# Mutating a minibinder against phosphomannomutase

The target was a eukaryotic phosphomannomutase: MAIRKPGLIALFDVDGTLTAPRKVATPKMLEFMKELKKVVTVGVVGGSDLSKISEQLGKSVINDYDYVFSENGLVAHKDGKLIGTQSLKSFLGEEKVKEFINFTLHYIADLDIPIKRGTFIEFRSGMLNVSPIGRNCSQEERDEFEKYDKVHNIRPKMVSVLREKFAHLNLTFSIGGQISFDVSFSSGLGQNILLEIP

The starting minibinder was: MTAEELIRFLRRIIETVDPAEREPLLAAYGELAAAIRRVEAEGGRAVPLLVIEPSHDPDDPDGYRAEIIVARPGETVEIRFPN

Computed backbone of the complex, before any changes:
């Protein structure tokens, strides 16, 4: 109380606010932020991963600020500790996540592809990883699916179906690697930060 | 934004949450004042969030925009930072 004002949380975009784009913060700005944290709760928000934000604001950034949101808000630190990610659950709610997973599992069950193994969906920090053959497979099986997929467009077609079915959920799909694609939340116009008010 | 500009801007906002200065600023921010009073009348505590980002006005690309959101402890607030 005597050191900090009650209740206010100040959130600053990094690029263009605390720094020139992609530049490091000036010593004067860093000193101001240090003094500001003494009186209010302070958070910073950046599109880059934590490593890049640390280059801009200093390598102790997660300890210098009450909140650090990195990767467009997908990763959150509070008081120097990782407190979670903006996951599909935290943004969509359990019922919509369950609906997506059920539909996806049904789609995979109906796929006529040469092999299926296990671990078709992995709930990761900030995203779902979806694999038509399942990630519990051998490197040889990954190589064969990649070849098959390049001919038969299994992943592109599946992504197209999911994107259409769940257009109302603002999901981003990214095909990568040999056997999977990632599903994450994105806004239509920028980064989304979910902040639980203490 | 320069550090001096940011300090001046934040000083106004910090003074908004200071109990000694709350009344005059609440009178200047009608809907903010109403929202705070509504939360307090329900026995809650208002938590102002100040969001600061680059201006998206093409005529002032070096400018800044500030948004104030009034929340309660335990709420989850979605905050968008436009491209």
């Amino acid at each position: 109380m005597a050191i900090r004002k009650p209740g206010l949380i100040a959130l600053f975009d990094v690029d263009g606010t605390l720094t020139a784009p992609r530049k490091v913060a000036t010593p004067k700005m860093l000193e101001f932020m240090k003094e500001l944290k003494k009186v209010v709760t302070v958070g910073v928000v950046g599109g880059s991963d934590l490593s890049k934000i640390s280059e801009q604001l200093g390598k102790s950034v997660i300890n210098d600020y009450d909140y650090v949101f990195s990767e467009n808000g997908l990763v959150a630190h509070k008081d120097g500790k990782l407190i979670g990610t903006q996951s599909l659950k935290s943004f969509l709610g359990e019922e919509k996540v369950k609906e997506f997973i059920n539909f996806t599992l049904h789609y995979i069950a109906d796929l006529d592809i040469p092999i299926k193994r296990g671990t078709f969906i992995e709930f990761r920090s900030g995203m779902l990883n979806v694999s038509p053959i399942g990630r519990n497979c051998s490197q040889e099986e990954r190589d064969e699916f990649e070849k098959y997929d390049k001919v038969h467009n299994i992943r592109p077609k599946m992504v197209s179906v999911l994107r259409e079915k769940f257009a109302h959920l603002n999901l981003t799909f990214s095909i990568g690697g040999q056997i999977s694609f990632d599903v994450s939340f994105s806004s239509g116009l920028g980064q989304n930060i979910l902040l639980e008010i203490p | 934004m320069t550090a001096e500009e940011l300090i001046r801007f934040l000083r106004r906002i910090i003074e908004t949450v200071d109990p000694a200065e709350r009344e005059p600023l609440l009178a200047a921010y009608g809907e903010l004042a109403a929202a705070i009073r509504r939360v307090e009348a329900e026995g809650g505590r208002a938590v102002p969030l100040l969001v600061i980002e680059p201006s998206h006005d093409p005529d002032d690309p070096d400018g800044y925009r500030a948004e104030i959101i009034v929340a309660r402890p335990g709420e989850t607030v979605e905050i968008r930072f436009p491209n």

All structures and binding outcomes here were computed, not measured.

## The binder's first and third strands

The first variant, E78R, replaced a third-strand glutamate that hydrogen-bonded to target Asn192 and lay against Leu194. Predicted affinity was essentially unchanged, so the starting design remained the incumbent. Arg78 still touched target Leu194 but bonded to the backbone of Phe91, perhaps an even trade.

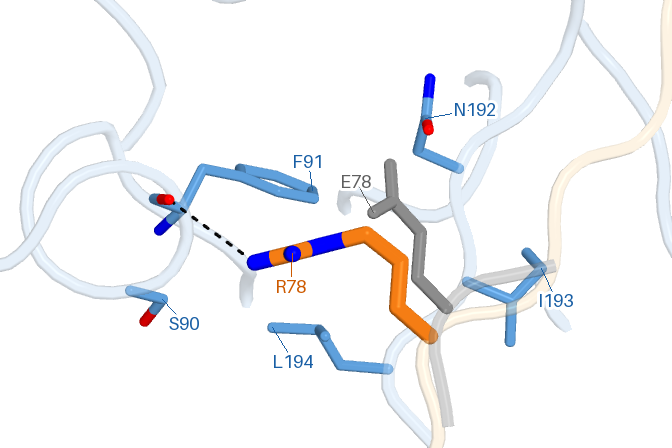
E78R, with the old side chain in gray, the new one in orange and target residues, including Phe91, Asn192 and Leu194, in blue. Dashes in these pictures mark polar contacts in a single prediction; the description keeps to bonds found in a majority of the models.

L50P/F81Y altered both strands. Binder Leu50 made backbone hydrogen bonds with target Ile9 and Leu11, while binder Phe81 sat among target Asp13, Val45, Gln191 and Ile193. Predicted binding was much weaker, and no reliable arrangement of the complex emerged. Proline lacks the amide hydrogen used in strand pairing, making it the likelier culprit, though the tyrosine may have contributed.

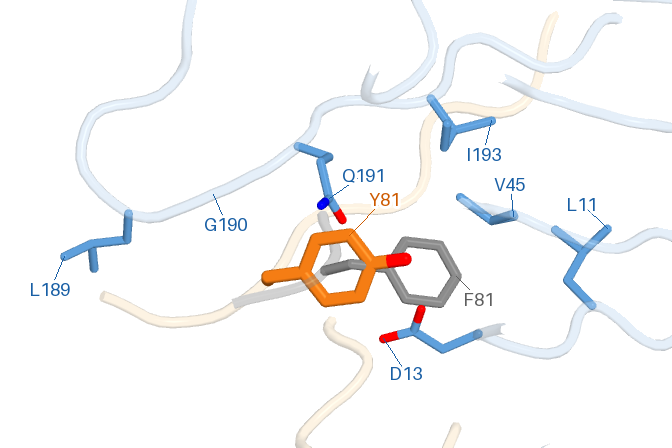
F81Y overlaid on the incumbent's pose, near target Asp13, Val45 and Ile193.

V39I/L49I changed a second-helix valine with no consistent target contact and a first-strand leucine that touched target Ile197. Predicted affinity stayed level, and the incumbent stood. Binder Ile39 remained off the interface, while Ile49 added target Ile9, Leu11 and Leu195 as neighbors. More contacts need not mean a better fit.

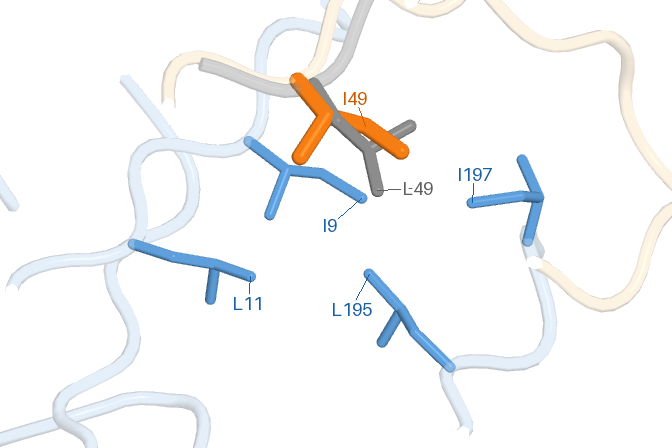
L49I among target Ile9, Leu11, Leu195 and Ile197.

I13R/L49P replaced the same leucine along with binder Ile13, a first-helix residue then without a regular target partner. Predicted affinity was lower, and the binder could not be placed with confidence. Proline may have distorted the strand, but its effect cannot be separated from the arginine's.

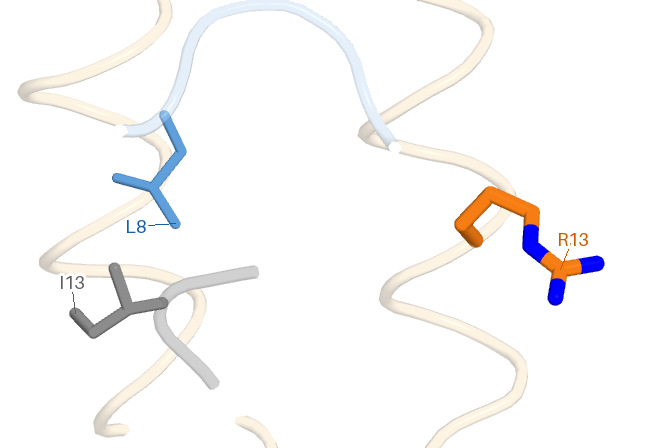
I13R overlaid on the incumbent's pose, with target Leu8.

## The hydrophobic patch around target Phe12 and the flanking strands

E21M/L49V combined a smaller replacement for binder Leu49, the neighbor of target Ile197, with a mutation of Glu21, which made no lasting contact from the binder's second helix. Predicted binding was stronger, and this variant became the incumbent. Met21 reached target Phe12, and Val49 met target Leu11 and Leu195. Methionine plausibly suited an aromatic neighbor better than a charged glutamate did, although either mutation could explain the gain.

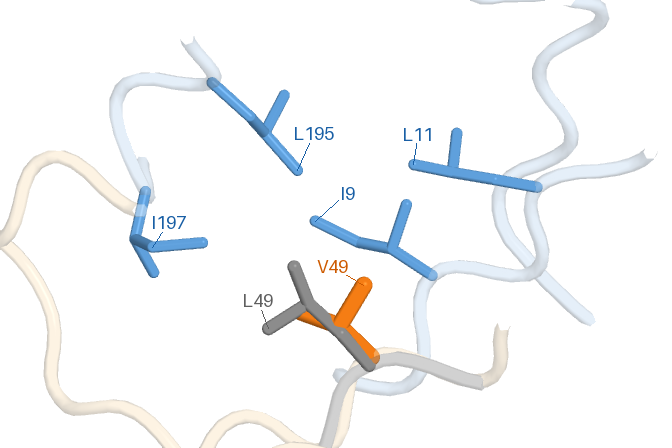
L49V with target Ile9, Leu11, Leu195 and Ile197.

Next came V17F/R80E. Val17, in the loop between the binder's helices, touched target Phe32, and binder Arg80 rested on target Leu189. Predicted affinity was higher, and both mutations were carried forward. Phe17 spanned target Phe12, Phe32 and Leu36, whereas Glu80 only grazed target Leu189, Gln191 and Asn192. Fuller coverage of the hydrophobic patch is an appealing explanation, but the charge reversal may also have mattered.

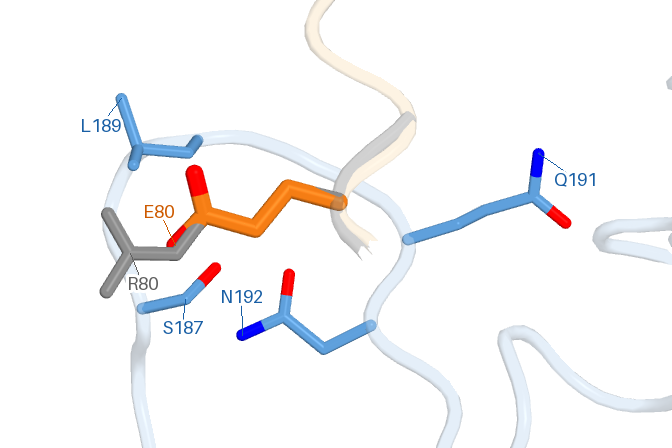
R80E beside target Leu189, Gln191 and Asn192.

L50Y/F81R revisited binder Leu50, whose side chain lay on target Leu8 and Ala10, and binder Phe81, still near target Val45 and Ile193. The result was weaker predicted binding. Tyr50 kept the backbone pairing but lost the side-chain packing. Arg81 formed a salt bridge with target Asp13 but gave up a backbone hydrogen bond to Gln191. The ion pair apparently could not offset these losses and the likely cost of partly burying a charge.

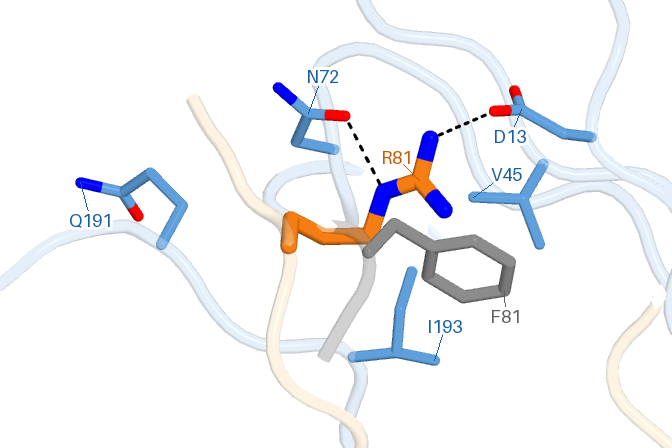
F81R with target Asp13, Val45, Asn72, Gln191 and Ile193.

I52Q/V77D put polar side chains on both strands. Binder Ile52 paired with target Leu11 and Asp13 and touched Phe12, while binder Val77 both paired with and leaned on target Leu195. Predicted affinity was far lower. With no trustworthy complex to inspect, one can only infer that strand pairing needed hydrophobic support at one or both positions.

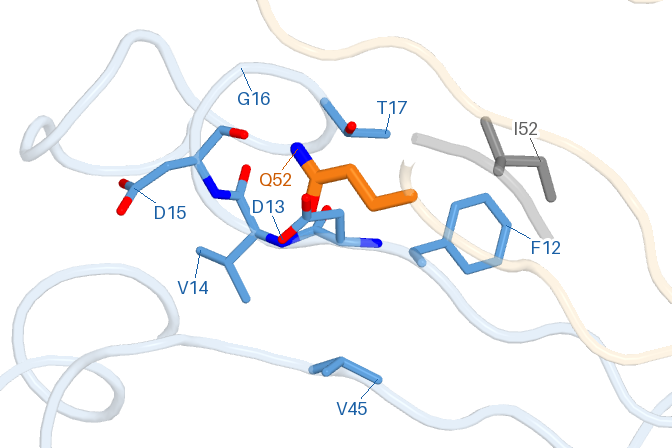
I52Q overlaid on the incumbent's pose, near target Phe12, Asp13 and Thr17.

## The loop facing target Phe32

D18P replaced a binder loop aspartate that had no persistent contact with the target. Predicted binding became much stronger, making this the new incumbent. Pro18 settled against target Phe32, and elsewhere binder Tyr64 gained a hydrogen bond to the backbone of target Thr17. Proline probably offered the aromatic ring a nonpolar surface while also stiffening the loop.

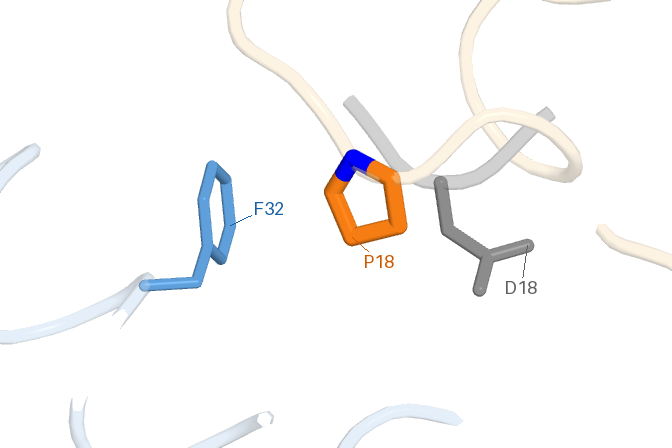
D18P next to target Phe32.

P18V then exchanged that proline, resting on target Phe32, for another small nonpolar residue. Predicted affinity was lower. Val18 touched both target Met29 and Phe32, but contacts along the binder's first helix shifted, with Phe9 and Leu10 losing target Leu8. This suggests that proline's backbone constraint mattered beyond its hydrophobicity.

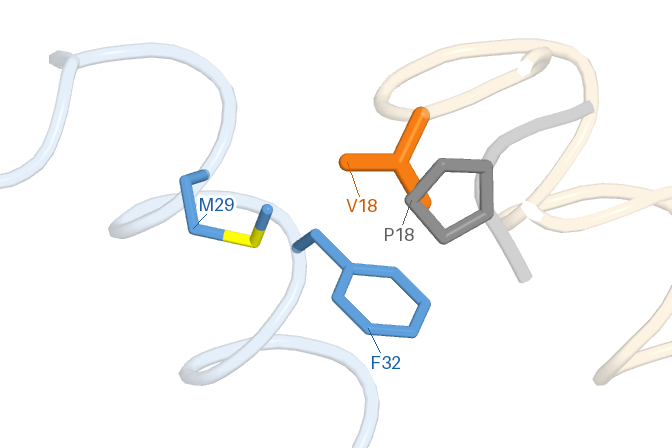
P18V with target Met29 and Phe32.

P18A/P73L removed two binder loop prolines, the one on target Phe32 and another that just brushed target Ile197 and Pro198. Much weaker predicted binding followed. Ala18 still reached target Phe32 and Leu73 met target Pro198, yet the first helix lost contacts with target Leu8 and Val40. Looser loops would fit the valine result, though neither mutation can be blamed alone.

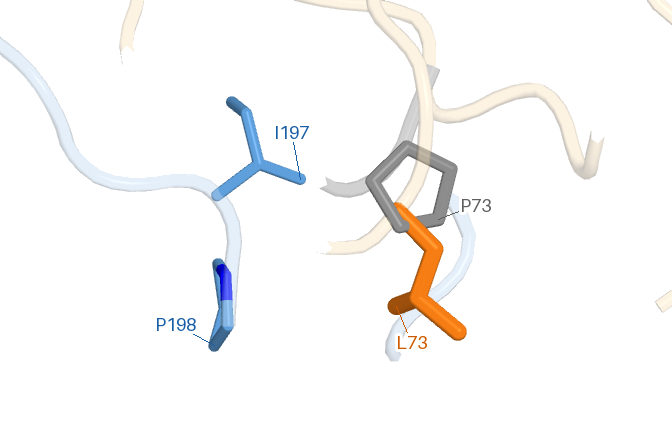
P73L beside target Ile197 and Pro198.

In F17M/V49I, the outgoing binder residues were Phe17, on target Phe12, Phe32 and Leu36, and Val49, on target Ile9 and Leu11. Predicted affinity was about the same, so the incumbent stayed. Met17 covered the same patch, and Ile49 added target Ile197. Both sites seemed to accept alternative hydrophobic shapes, unless opposing effects cancelled.

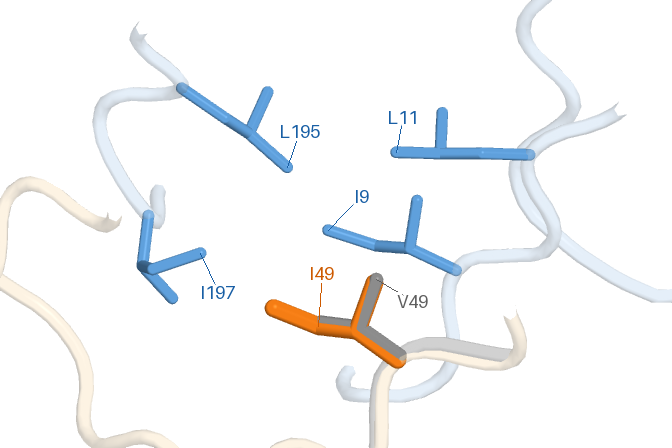
V49I among target Ile9, Leu11, Leu195 and Ile197.

## The two faces of the shared sheet

V47T/I79F changed binder Val47, which touched target Gly7, Ile9 and Ile197, and binder Ile79, which paired with and lay against target Ile193. Predicted binding was weaker. Thr47 lost target Gly7, while Phe79 kept its pairing and added target Leu11 and Leu195. A hydroxyl among nonpolar neighbors, crowding by the ring, or both could be responsible.

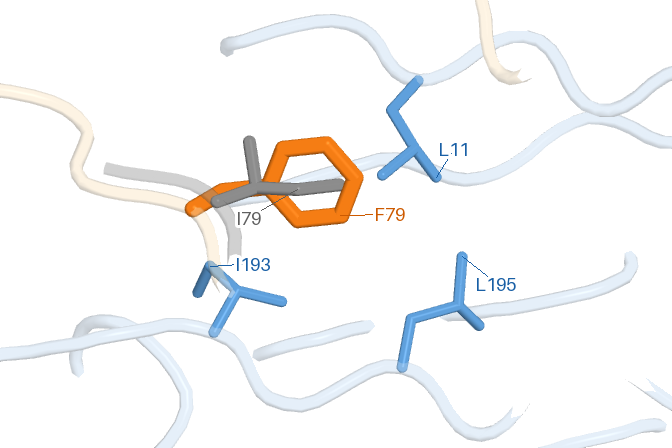
I79F with target Leu11, Ile193 and Leu195.

F17Y added a hydroxyl to the binder ring lying on target Phe12, Phe32 and Leu36. Predicted affinity came out lower. Tyr17 kept those partners, although binder Met21 lost target Met29 and binder Val47 lost target Gly7. The patch probably disfavored a polar group, consistent with its apparent tolerance of methionine.

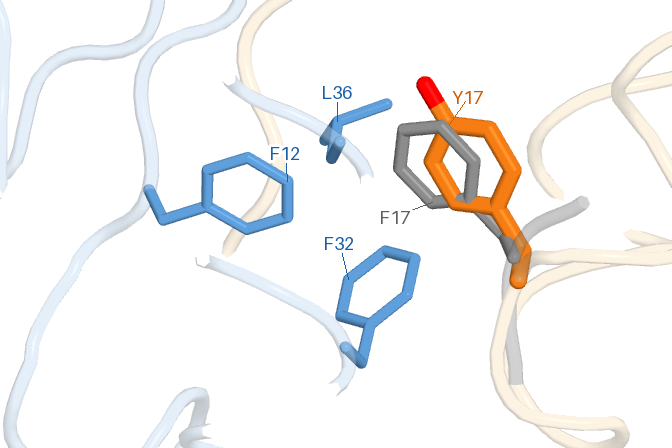
F17Y against target Phe12, Phe32 and Leu36.

P48V/P54N replaced prolines near opposite ends of the binder's first strand. Pro48 touched target Leu8 and paired with Ile9, while Pro54 lay on target Asp13 and Gly16. Predicted binding was far weaker. Yet Val48 added a backbone hydrogen bond to target Gly7, and Asn54 bonded to target Asp15, Gly16 and Thr17. These local contacts do not explain the decline. The first helix again lost contacts with target Leu8, so the prolines may have helped hold the binder's shape.

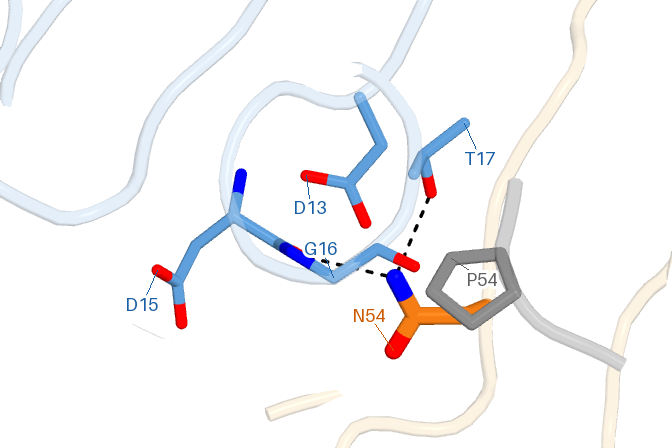
P54N near target Asp13, Asp15, Gly16 and Thr17.

## The whole interface

The best design overall was the incumbent established by D18P. It carried V17F/D18P/E21M/L49V/R80E, and its predicted affinity was much higher than the starting design's, with a confidently modelled interface.

Its sequence was: MTAEELIRFLRRIIETFPPAMREPLLAAYGELAAAIRRVEAEGGRAVPVLVIEPSHDPDDPDGYRAEIIVARPGETVEIEFPN

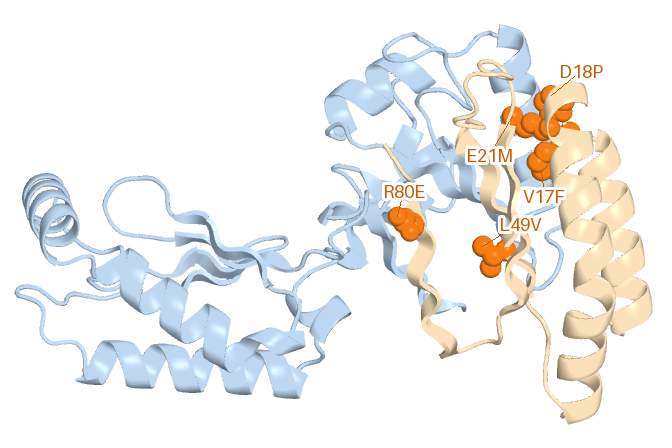
The final complex, with the target in pale blue, the binder in pale orange and side chains that differ from the start as orange spheres.

The predictions favor a binder that pairs backbones with two target strands: binder positions 48, 50 and 52 along target Ile9 to Asp13, and positions 74 to 81 along target Gln191 to Ile197. Nonpolar side chains support that pairing, as with binder Val47, Leu50, Ile52, Val77, Ile79 and Phe81, while position 49 appears to accept several aliphatic residues. Over target Phe12, Met29, Phe32 and Leu36, the preferred binder residues are phenylalanine or possibly methionine at 17, proline at 18 and, less certainly, methionine at 21.

The predictions argue against tyrosine at binder position 17 and against replacing Pro18. With the caution due to paired mutations, they also disfavor proline at 49 or 50, polar groups at the packed nonpolar strand positions, and removing Pro48 and Pro54, even in exchange for extra hydrogen bonds.